The target is the cell division protein DivIVA from Bacillales.

Target sequence: MSKKYFTPEEANQLLPYVREEISFLQGLKSQFQDAYREREHLKKSQSATDDDLFTLECKLEFMEMEAQMRLQHMAASGIQVKDIDVGLVDFPALLNGEEVLLCWREGEEAVEHYHGLYDGFIGRKKLD

Starting minibinder sequence: MSKKERRKLMLRKTKIGVPFFLEAKREYPGELPKLMELLFNFIVKAGMSPGDAKKVVDAAAKQ

Predicted structure:
Amino acid sequence: MSKKYFTPEEANQLLPYVREEISFLQGLKSQFQDAYREREHLKKSQSATDDDLFTLECKLEFMEMEAQMRLQHMAASGIQVKDIDVGLVDFPALLNGEEVLLCWREGEEAVEHYHGLYDGFIGRKKLD
Amino acid sequence: MSKKERRKLMLRKTKIGVPFFLEAKREYPGELPKLMELLFNFIVKAGMSPGDAKKVVDAAAKQ
């Protein structure tokens, strides 16, 4: 099965989708941390009911599943999420027959950088 | 805690988990087997037998 390669134009066309997914995942991570802290607090409290604890436990389980499914969907589309917190995303591409990764970081208006497969964000170069 | 009280608590935990499953099923219908597995594991951890848990999950999946 052939690997999906993006042109810069294709990657840029996906940015509204990528931005929405990254923002959702960042919010979900924050909600998970809050629910986790609340569950730990309730375990030490005599005022919490068993239903309150189980609700938080269920919420945490399904939040993890939701994050995993969204990340897997992006990966199945060929999009590589490298860091949710900073919003770092790579798109496999071919430039002059050479395999590279188009690189986008949240806050950038467009996909305008790339790097080699093993160079990472620090080694990225601007597209023409 | 009596056997009756443990069963009642188990059923309450199950009633909490099913709504989360139903919402996830609506949002991610292509992930149904994974969602069913998650609900199953949660219900068994709550004290339900695997056989009864399967019946609950199967019924929820048909909703």

Every structure and outcome here is a computed view of the interface, and none is a laboratory measurement.

The first variant carries Y28Q, in the loop between the binder's first two helices. Tyr28 hydrogen-bonds to the target's Glu66 and Arg70 and rests against Glu66 and Met69. When Y28Q is applied, binding is predicted to strengthen greatly, and the variant becomes the incumbent, the best design so far and the base for further substitutions. Gln28 keeps the bond to Arg70 and meets the target's Phe24. The whole pose shifts: binder residues Phe21, Ala24 and Glu31 give up contacts, while Arg12, Lys13 and Ile16 gain them. A slimmer, flexible polar side chain may let the binder settle more comfortably.

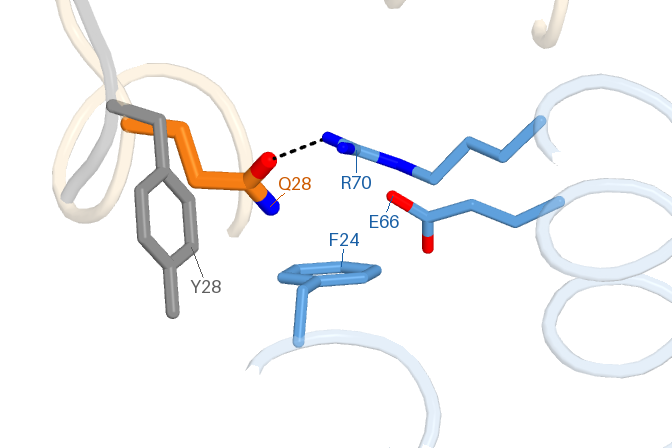
Y28Q near target Phe24, Glu66 and Arg70, with the old binder laid onto the new pose, the old side chain gray, the new one orange and target residues blue. Here and below, any dashes link polar atoms that lie close in one sampled model; the description keeps to bonds found in a majority of the models.

Next comes G17Y in the binder's first helix, where Gly17 only grazes the target's Phe62. This substitution is predicted to strongly disfavor binding, so the incumbent stays. The variant cannot be placed on the target with confidence. Glycine has no side chain, and there is probably too little room here for a bulky ring.

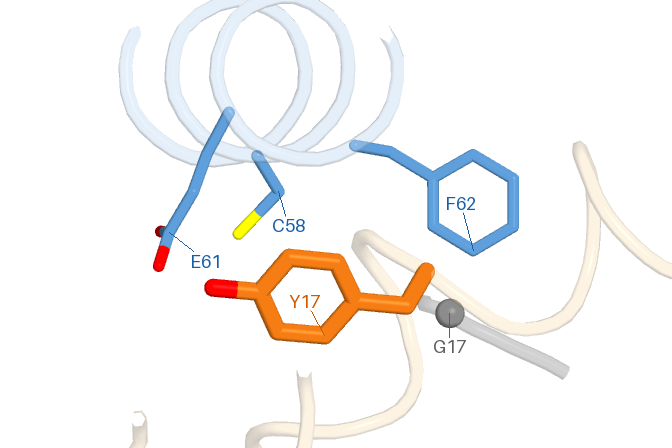
G17Y laid onto the earlier design's pose, beside target Cys58, Glu61 and Phe62.

Q28F returns to the loop, where Gln28 touches the target's Phe24 and hydrogen-bonds to Arg70. The predicted call is far worse, and glutamine is kept. Phe28 finds no stable contact with the target, and its ring cannot replace the hydrogen bond. Together with the tyrosine result, this suggests that the site suits a flexible polar side chain better than an aromatic one.

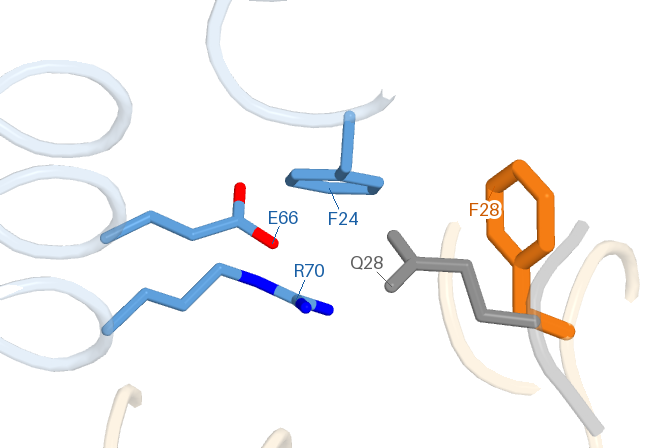
Q28F with target Phe24, Glu66 and Arg70.

One variant combines K13I in the first helix with L35N in the second. Lys13 lies against the target's Phe54 and forms a salt bridge with Glu61, while Leu35 just brushes the target's Glu66. With both applied, binding is expected to weaken sharply, and neither is kept. No reliable bound arrangement emerges. Asparagine is polar and a poor helix former, so it might unsettle the binder's fold, but this pairing cannot separate the two effects.

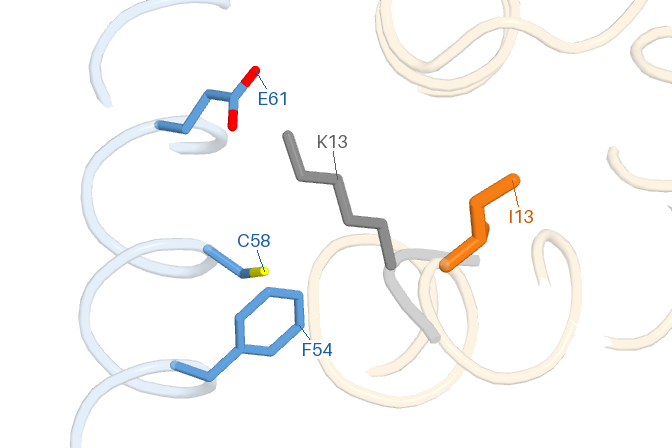
K13I laid onto the earlier design's pose, beside target Phe54, Cys58 and Glu61.

L38I alters a second-helix leucine that nestles among the target's Phe62, Met65, Glu66 and Met69. The substitution heavily disfavors predicted binding, and Leu38 stays. Ile38 loses Met65 but retains the other partners, a small change in contacts for so large an effect. Isoleucine branches closer to the backbone than leucine, so the likely lesson is that shape matters here even when size and hydrophobicity are preserved.

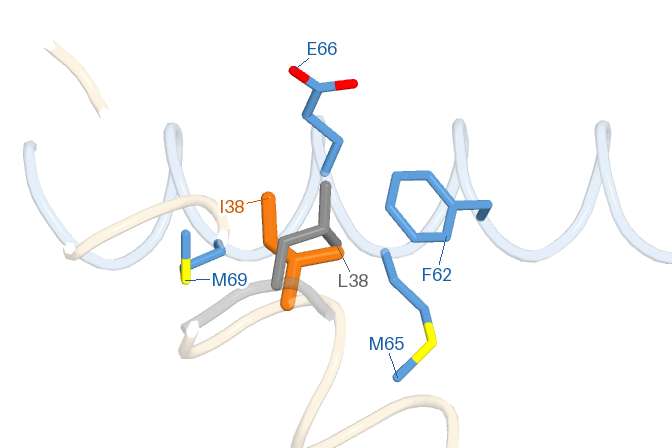
L38I among target Phe62, Met65, Glu66 and Met69.

R12F and K34L change opposite ends of the interface. In the first helix, Arg12 forms salt bridges with the target's Asp50 and Asp51 and leans on Phe54. In the second, Lys34 pairs with the target's Glu21, touches His73 and sits near the like charge of Arg70. The computed verdict is far worse, and the incumbent holds. Phe12 contacts Asp51 and Phe54, Leu34 contacts Arg70, and the salt bridges at both positions disappear. The binder's Glu31 also loses its bridge to Arg70, and its Phe20 and Phe42 leave the target's Cys58. The losses are widespread and cannot be assigned to either substitution alone.

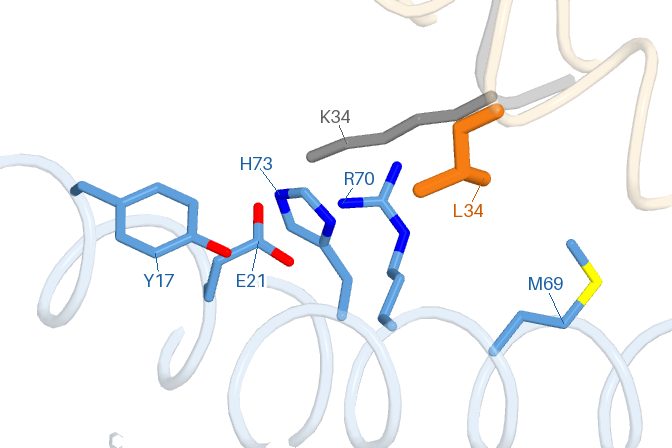
K34L with target Tyr17, Glu21, Met69, Arg70 and His73.

F42R replaces a second-helix ring that lies across the target's Cys58, Glu61, Phe62 and Met65. When it is applied, modelled binding weakens greatly, so Phe42 remains. The prediction settles on no trustworthy pose. Although Glu61 offers an opposite charge, the rest of this patch is largely nonpolar and probably accommodates a charged group poorly.

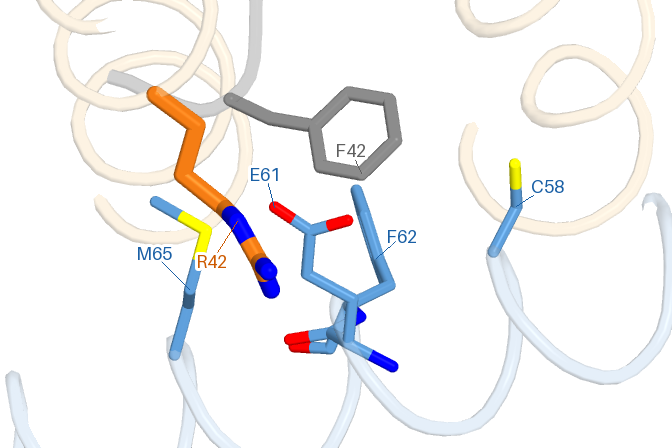
F42R laid onto the earlier design's pose, beside target Cys58, Glu61, Phe62 and Met65.

K34F changes only the lysine that bridges to the target's Glu21, touches His73 and lies close to Arg70. This substitution is predicted to favor binding, and it joins Gln28 in the new incumbent. Phe34 spreads over the target's Glu66, Met69, Arg70 and His73. Broader packing and the removal of a positive charge beside Arg70 seem to outweigh the lost Glu21 bridge. There are costs elsewhere too: the binder's Glu31 no longer pairs with Arg70, and its Phe42 parts from the target's Cys58 and Met65.

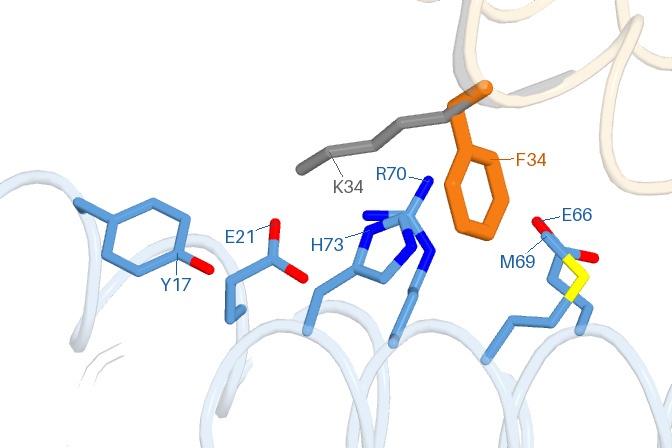
K34F with target Glu21, Glu66, Met69, Arg70 and His73.

I16V shortens a first-helix side chain that sits against the target's Phe54, Thr55 and Cys58. The predicted call is no real difference, and the incumbent keeps Ile16. Valine reaches the same residues, and the binder's Phe42 regains Cys58. The extra carbon of isoleucine appears to add little.

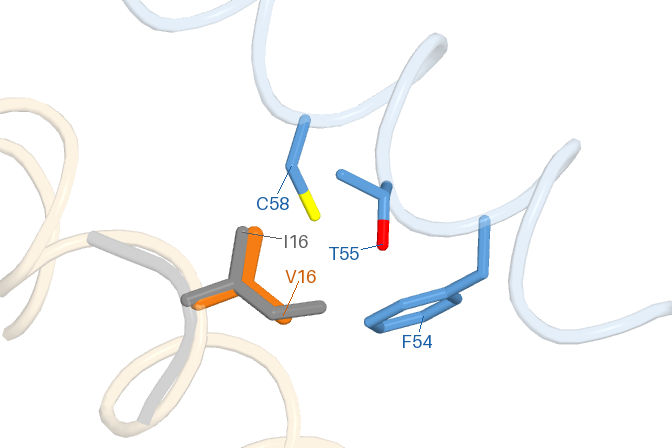
I16V against target Phe54, Thr55 and Cys58.

L35S and L38Y arrive together in the second helix. Leu35 scarcely reaches the target's Glu66, whereas Leu38 fits among its Phe62, Met65, Glu66 and Met69. With this pair applied, binding is expected to weaken severely, and the variant is set aside. It has no dependable pose from which to read contacts. Tyrosine may be too large for the site that leucine fills, serine may weaken the helix, or both may contribute.

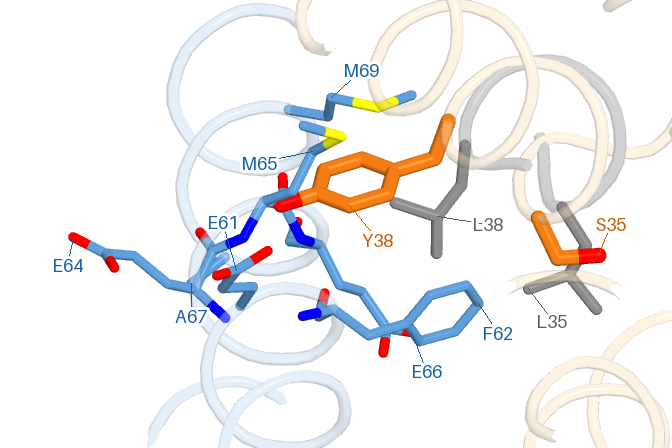
L38Y and L35S laid onto the earlier design's pose, near target Phe62, Met65, Glu66 and Met69.

Another variant pairs F20L with Q28R. Phe20, in the first helix, contacts the target's Cys58, Lys59 and Phe62, while Gln28 now touches the target's Phe24 and hydrogen-bonds to both Glu66 and Arg70. Together the substitutions favor predicted binding, and both pass into the incumbent. Leu20 keeps Lys59 and Phe62. Arg28 stays against Phe24 and forms a salt bridge with Glu66, though it also approaches the positive Arg70. The binder's Glu31 does the reverse, pairing with Arg70 while lying near Glu66. This network of alternating charges could explain the gain, but Leu20's share is unknown.

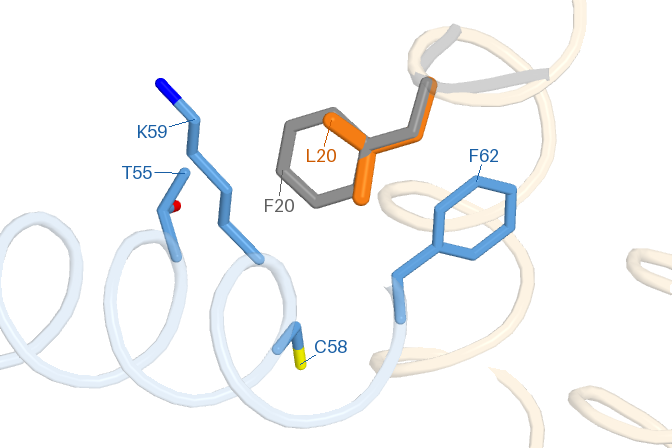
F20L with target Thr55, Cys58, Lys59 and Phe62.

I16L and V18I both fall in the first helix. Ile16 rests on the target's Phe54, Thr55 and Cys58, and Val18 has no lasting contact with the target. The computed call is about the same, so neither is adopted. Leu16 meets the same partners, and Ile18 remains off the interface. Exchanging isoleucine and leucine seems to matter much less here than at binder position 38.

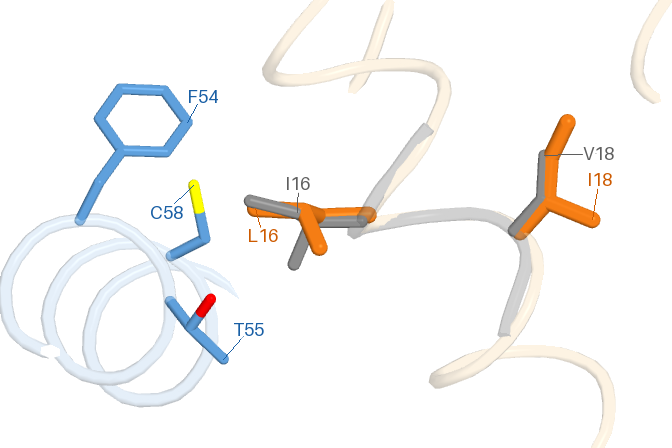
I16L and V18I with target Phe54, Thr55 and Cys58.

K13A trims away most of a side chain that runs along the target's Phe54 and Cys58 and bridges to Glu61. When it is applied, predicted binding persists essentially unchanged, and Lys13 stays. Ala13 touches only Phe54, while the binder's Phe42 picks up Cys58. The salt bridge appears dispensable, as is common for those exposed to water. Its loss is therefore unlikely to explain the earlier result for K13I with L35N.

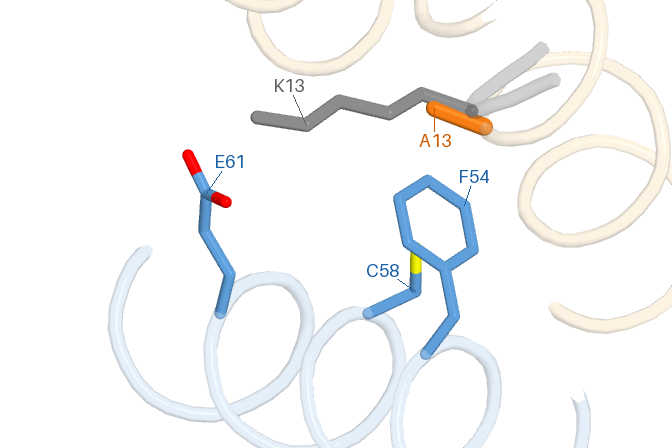
K13A with target Phe54, Cys58 and Glu61.

K45L sits late in the second helix, where Lys45 touches the target's Met65. The substitution has a neutral influence on modelled binding and is not carried forward. Leu45 touches Met65 as well. The hydrocarbon stretch of lysine probably already supplies what this contact needs.

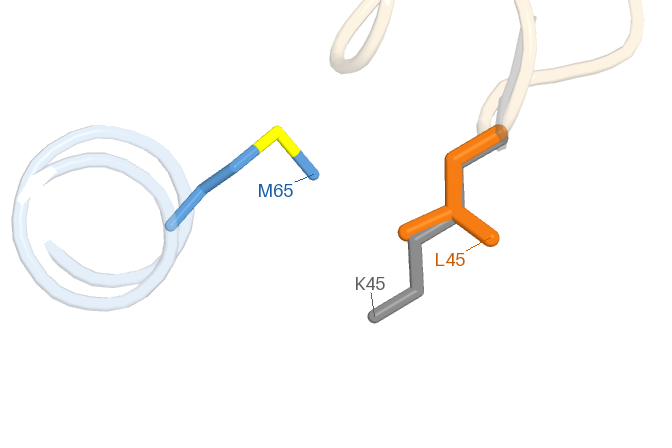
K45L beside target Met65.

R12M comes with F42Y. Arg12 bridges to the target's Asp50 and Asp51 and contacts Phe54, while Phe42 lies on the target's Glu61 and Phe62. The prediction is no appreciable difference, leaving the incumbent in place. Met12 retains only Phe54, Tyr42 keeps both of the ring's partners, and the binder's Asn41 gains the target's Met69. The aspartate bridges can apparently be spared in this combination, which cautions against blaming their loss alone for the result of R12F with K34L.

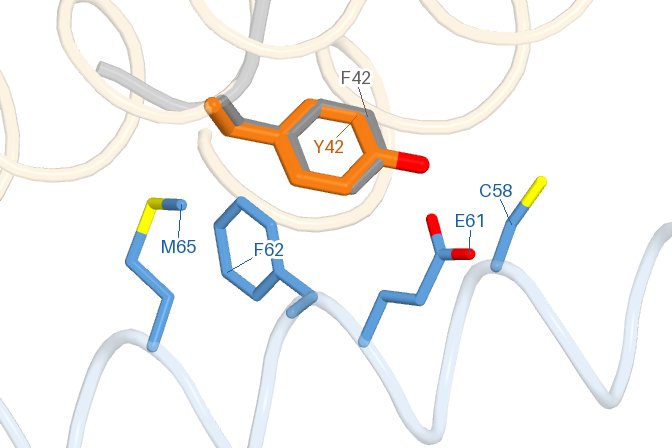
F42Y with target Cys58, Glu61, Phe62 and Met65.

F34L exchanges the ring that covers the target's Glu66, Met69, Arg70 and His73 for a smaller side chain. With it applied, binding is expected to hold roughly steady, and Phe34 is retained. Leu34 reaches only Glu66 and Arg70, but the binder's Glu37 now hydrogen-bonds to His73 and its Phe42 recovers the target's Cys58 and Met65. Either hydrophobic residue seems to serve. That casts suspicion on R12F in the earlier pair containing Leu34, although the surrounding sequence has since changed.

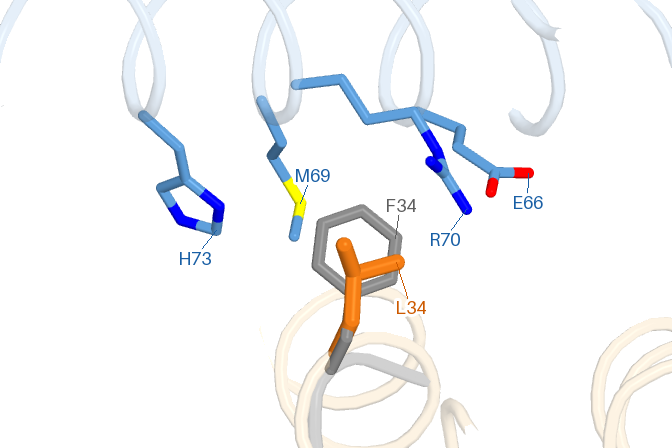
F34L with target Glu66, Met69, Arg70 and His73.

F42K revisits the ring resting on the target's Glu61 and Phe62. This substitution is predicted to disfavor binding, and the incumbent stands. Lys42 forms a salt bridge with Glu61 and touches the target's Met65 but loses Phe62, while the binder's Lys13 slips off the target's Cys58. As with arginine, a positive charge seems a poor trade for aromatic packing, even when it finds a partner.

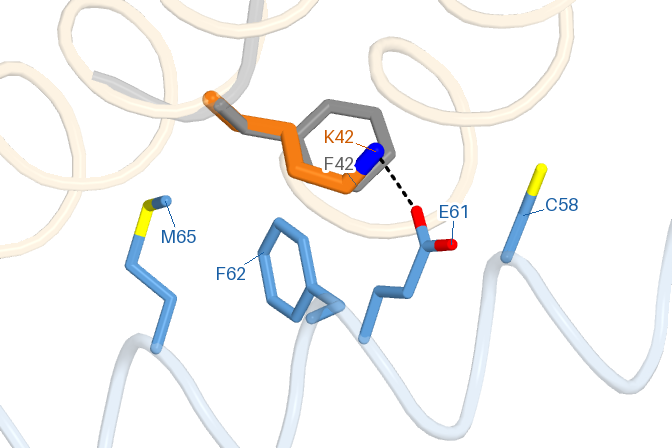
F42K with target Cys58, Glu61, Phe62 and Met65.

I16Q and E37Y alter the first and second helices respectively. Ile16 contacts the target's Phe54, Thr55 and Cys58, and Glu37 contacts the target's Met69. The computed verdict is little difference, and neither is kept. Both new residues preserve those contacts, and Gln16 adds a hydrogen bond to Thr55. Meanwhile the binder's Lys13 loses Cys58 and its Phe34 loses the target's His73, so small gains and losses may cancel.

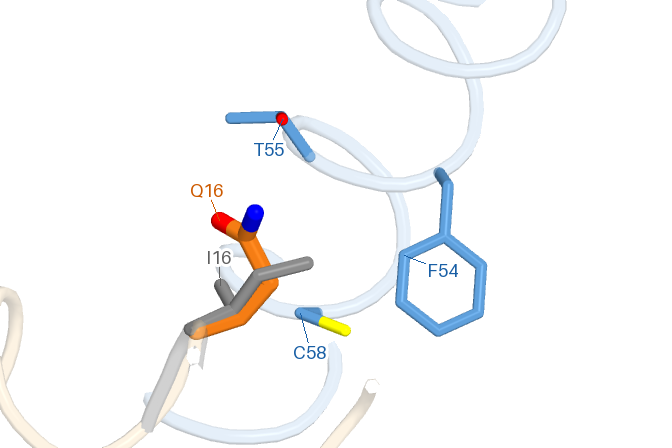
I16Q with target Phe54, Thr55 and Cys58.

I16W puts a much larger side chain where isoleucine meets the target's Phe54, Thr55 and Cys58. When it is applied, predicted binding stays about level, and Ile16 remains. Trp16 has the same partners, while Cys58 gains contact with the binder's Leu20 and Phe42 and loses its Lys13. Tolerance of such different side chains suggests that this position faces an open surface with room to spare.

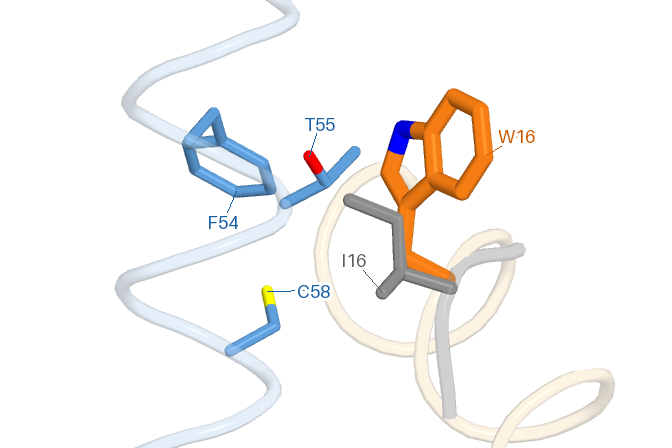
I16W against target Phe54, Thr55 and Cys58.

The best design overall is the incumbent formed by Y28Q, then K34F, then F20L with Q28R. It differs from the start by F20L, Y28R and K34F, and it is predicted to bind far better, with a confidently modelled interface.

Final sequence: MSKKERRKLMLRKTKIGVPLFLEAKRERPGELPFLMELLFNFIVKAGMSPGDAKKVVDAAAKQ

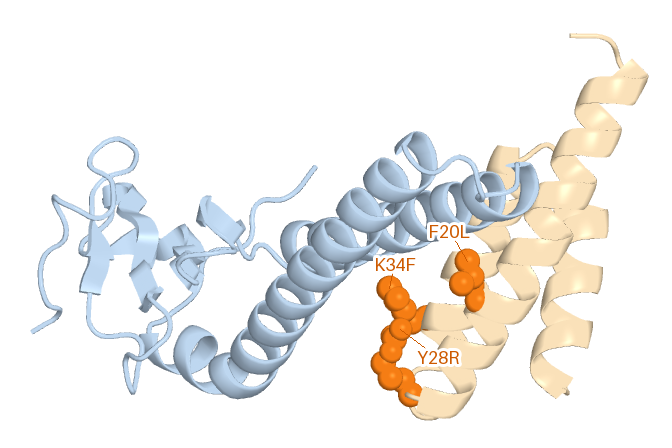
The whole final complex, with the target pale blue, the binder pale orange and the side chains that differ from the start as orange spheres.

The predictions favor a binder that covers DivIVA's helical face from Phe54 through Phe62 and Met65 to Met69 with well-fitted, mostly nonpolar side chains. The binder's second helix appears to carry much of the interface: leucine at position 38, an aromatic ring at 42 against the target's Phe62, and phenylalanine or leucine at 34 beside the target's Arg70. At loop position 28, they favor a flexible polar residue that can engage the target's Glu66 or Arg70, with arginine ranking best when accompanied by leucine at 20. Binder position 16 accepts varied side chains, 45 takes lysine or leucine, and the salt bridges from either 12 or 13 appear dispensable.

The predictions argue against an aromatic ring at binder position 28, a bulky replacement for Gly17, isoleucine at 38 and a positive charge at 42. Polar residues at 35, tyrosine at 38, isoleucine at 13 and phenylalanine at 12 also deserve caution, though each appears only alongside another substitution.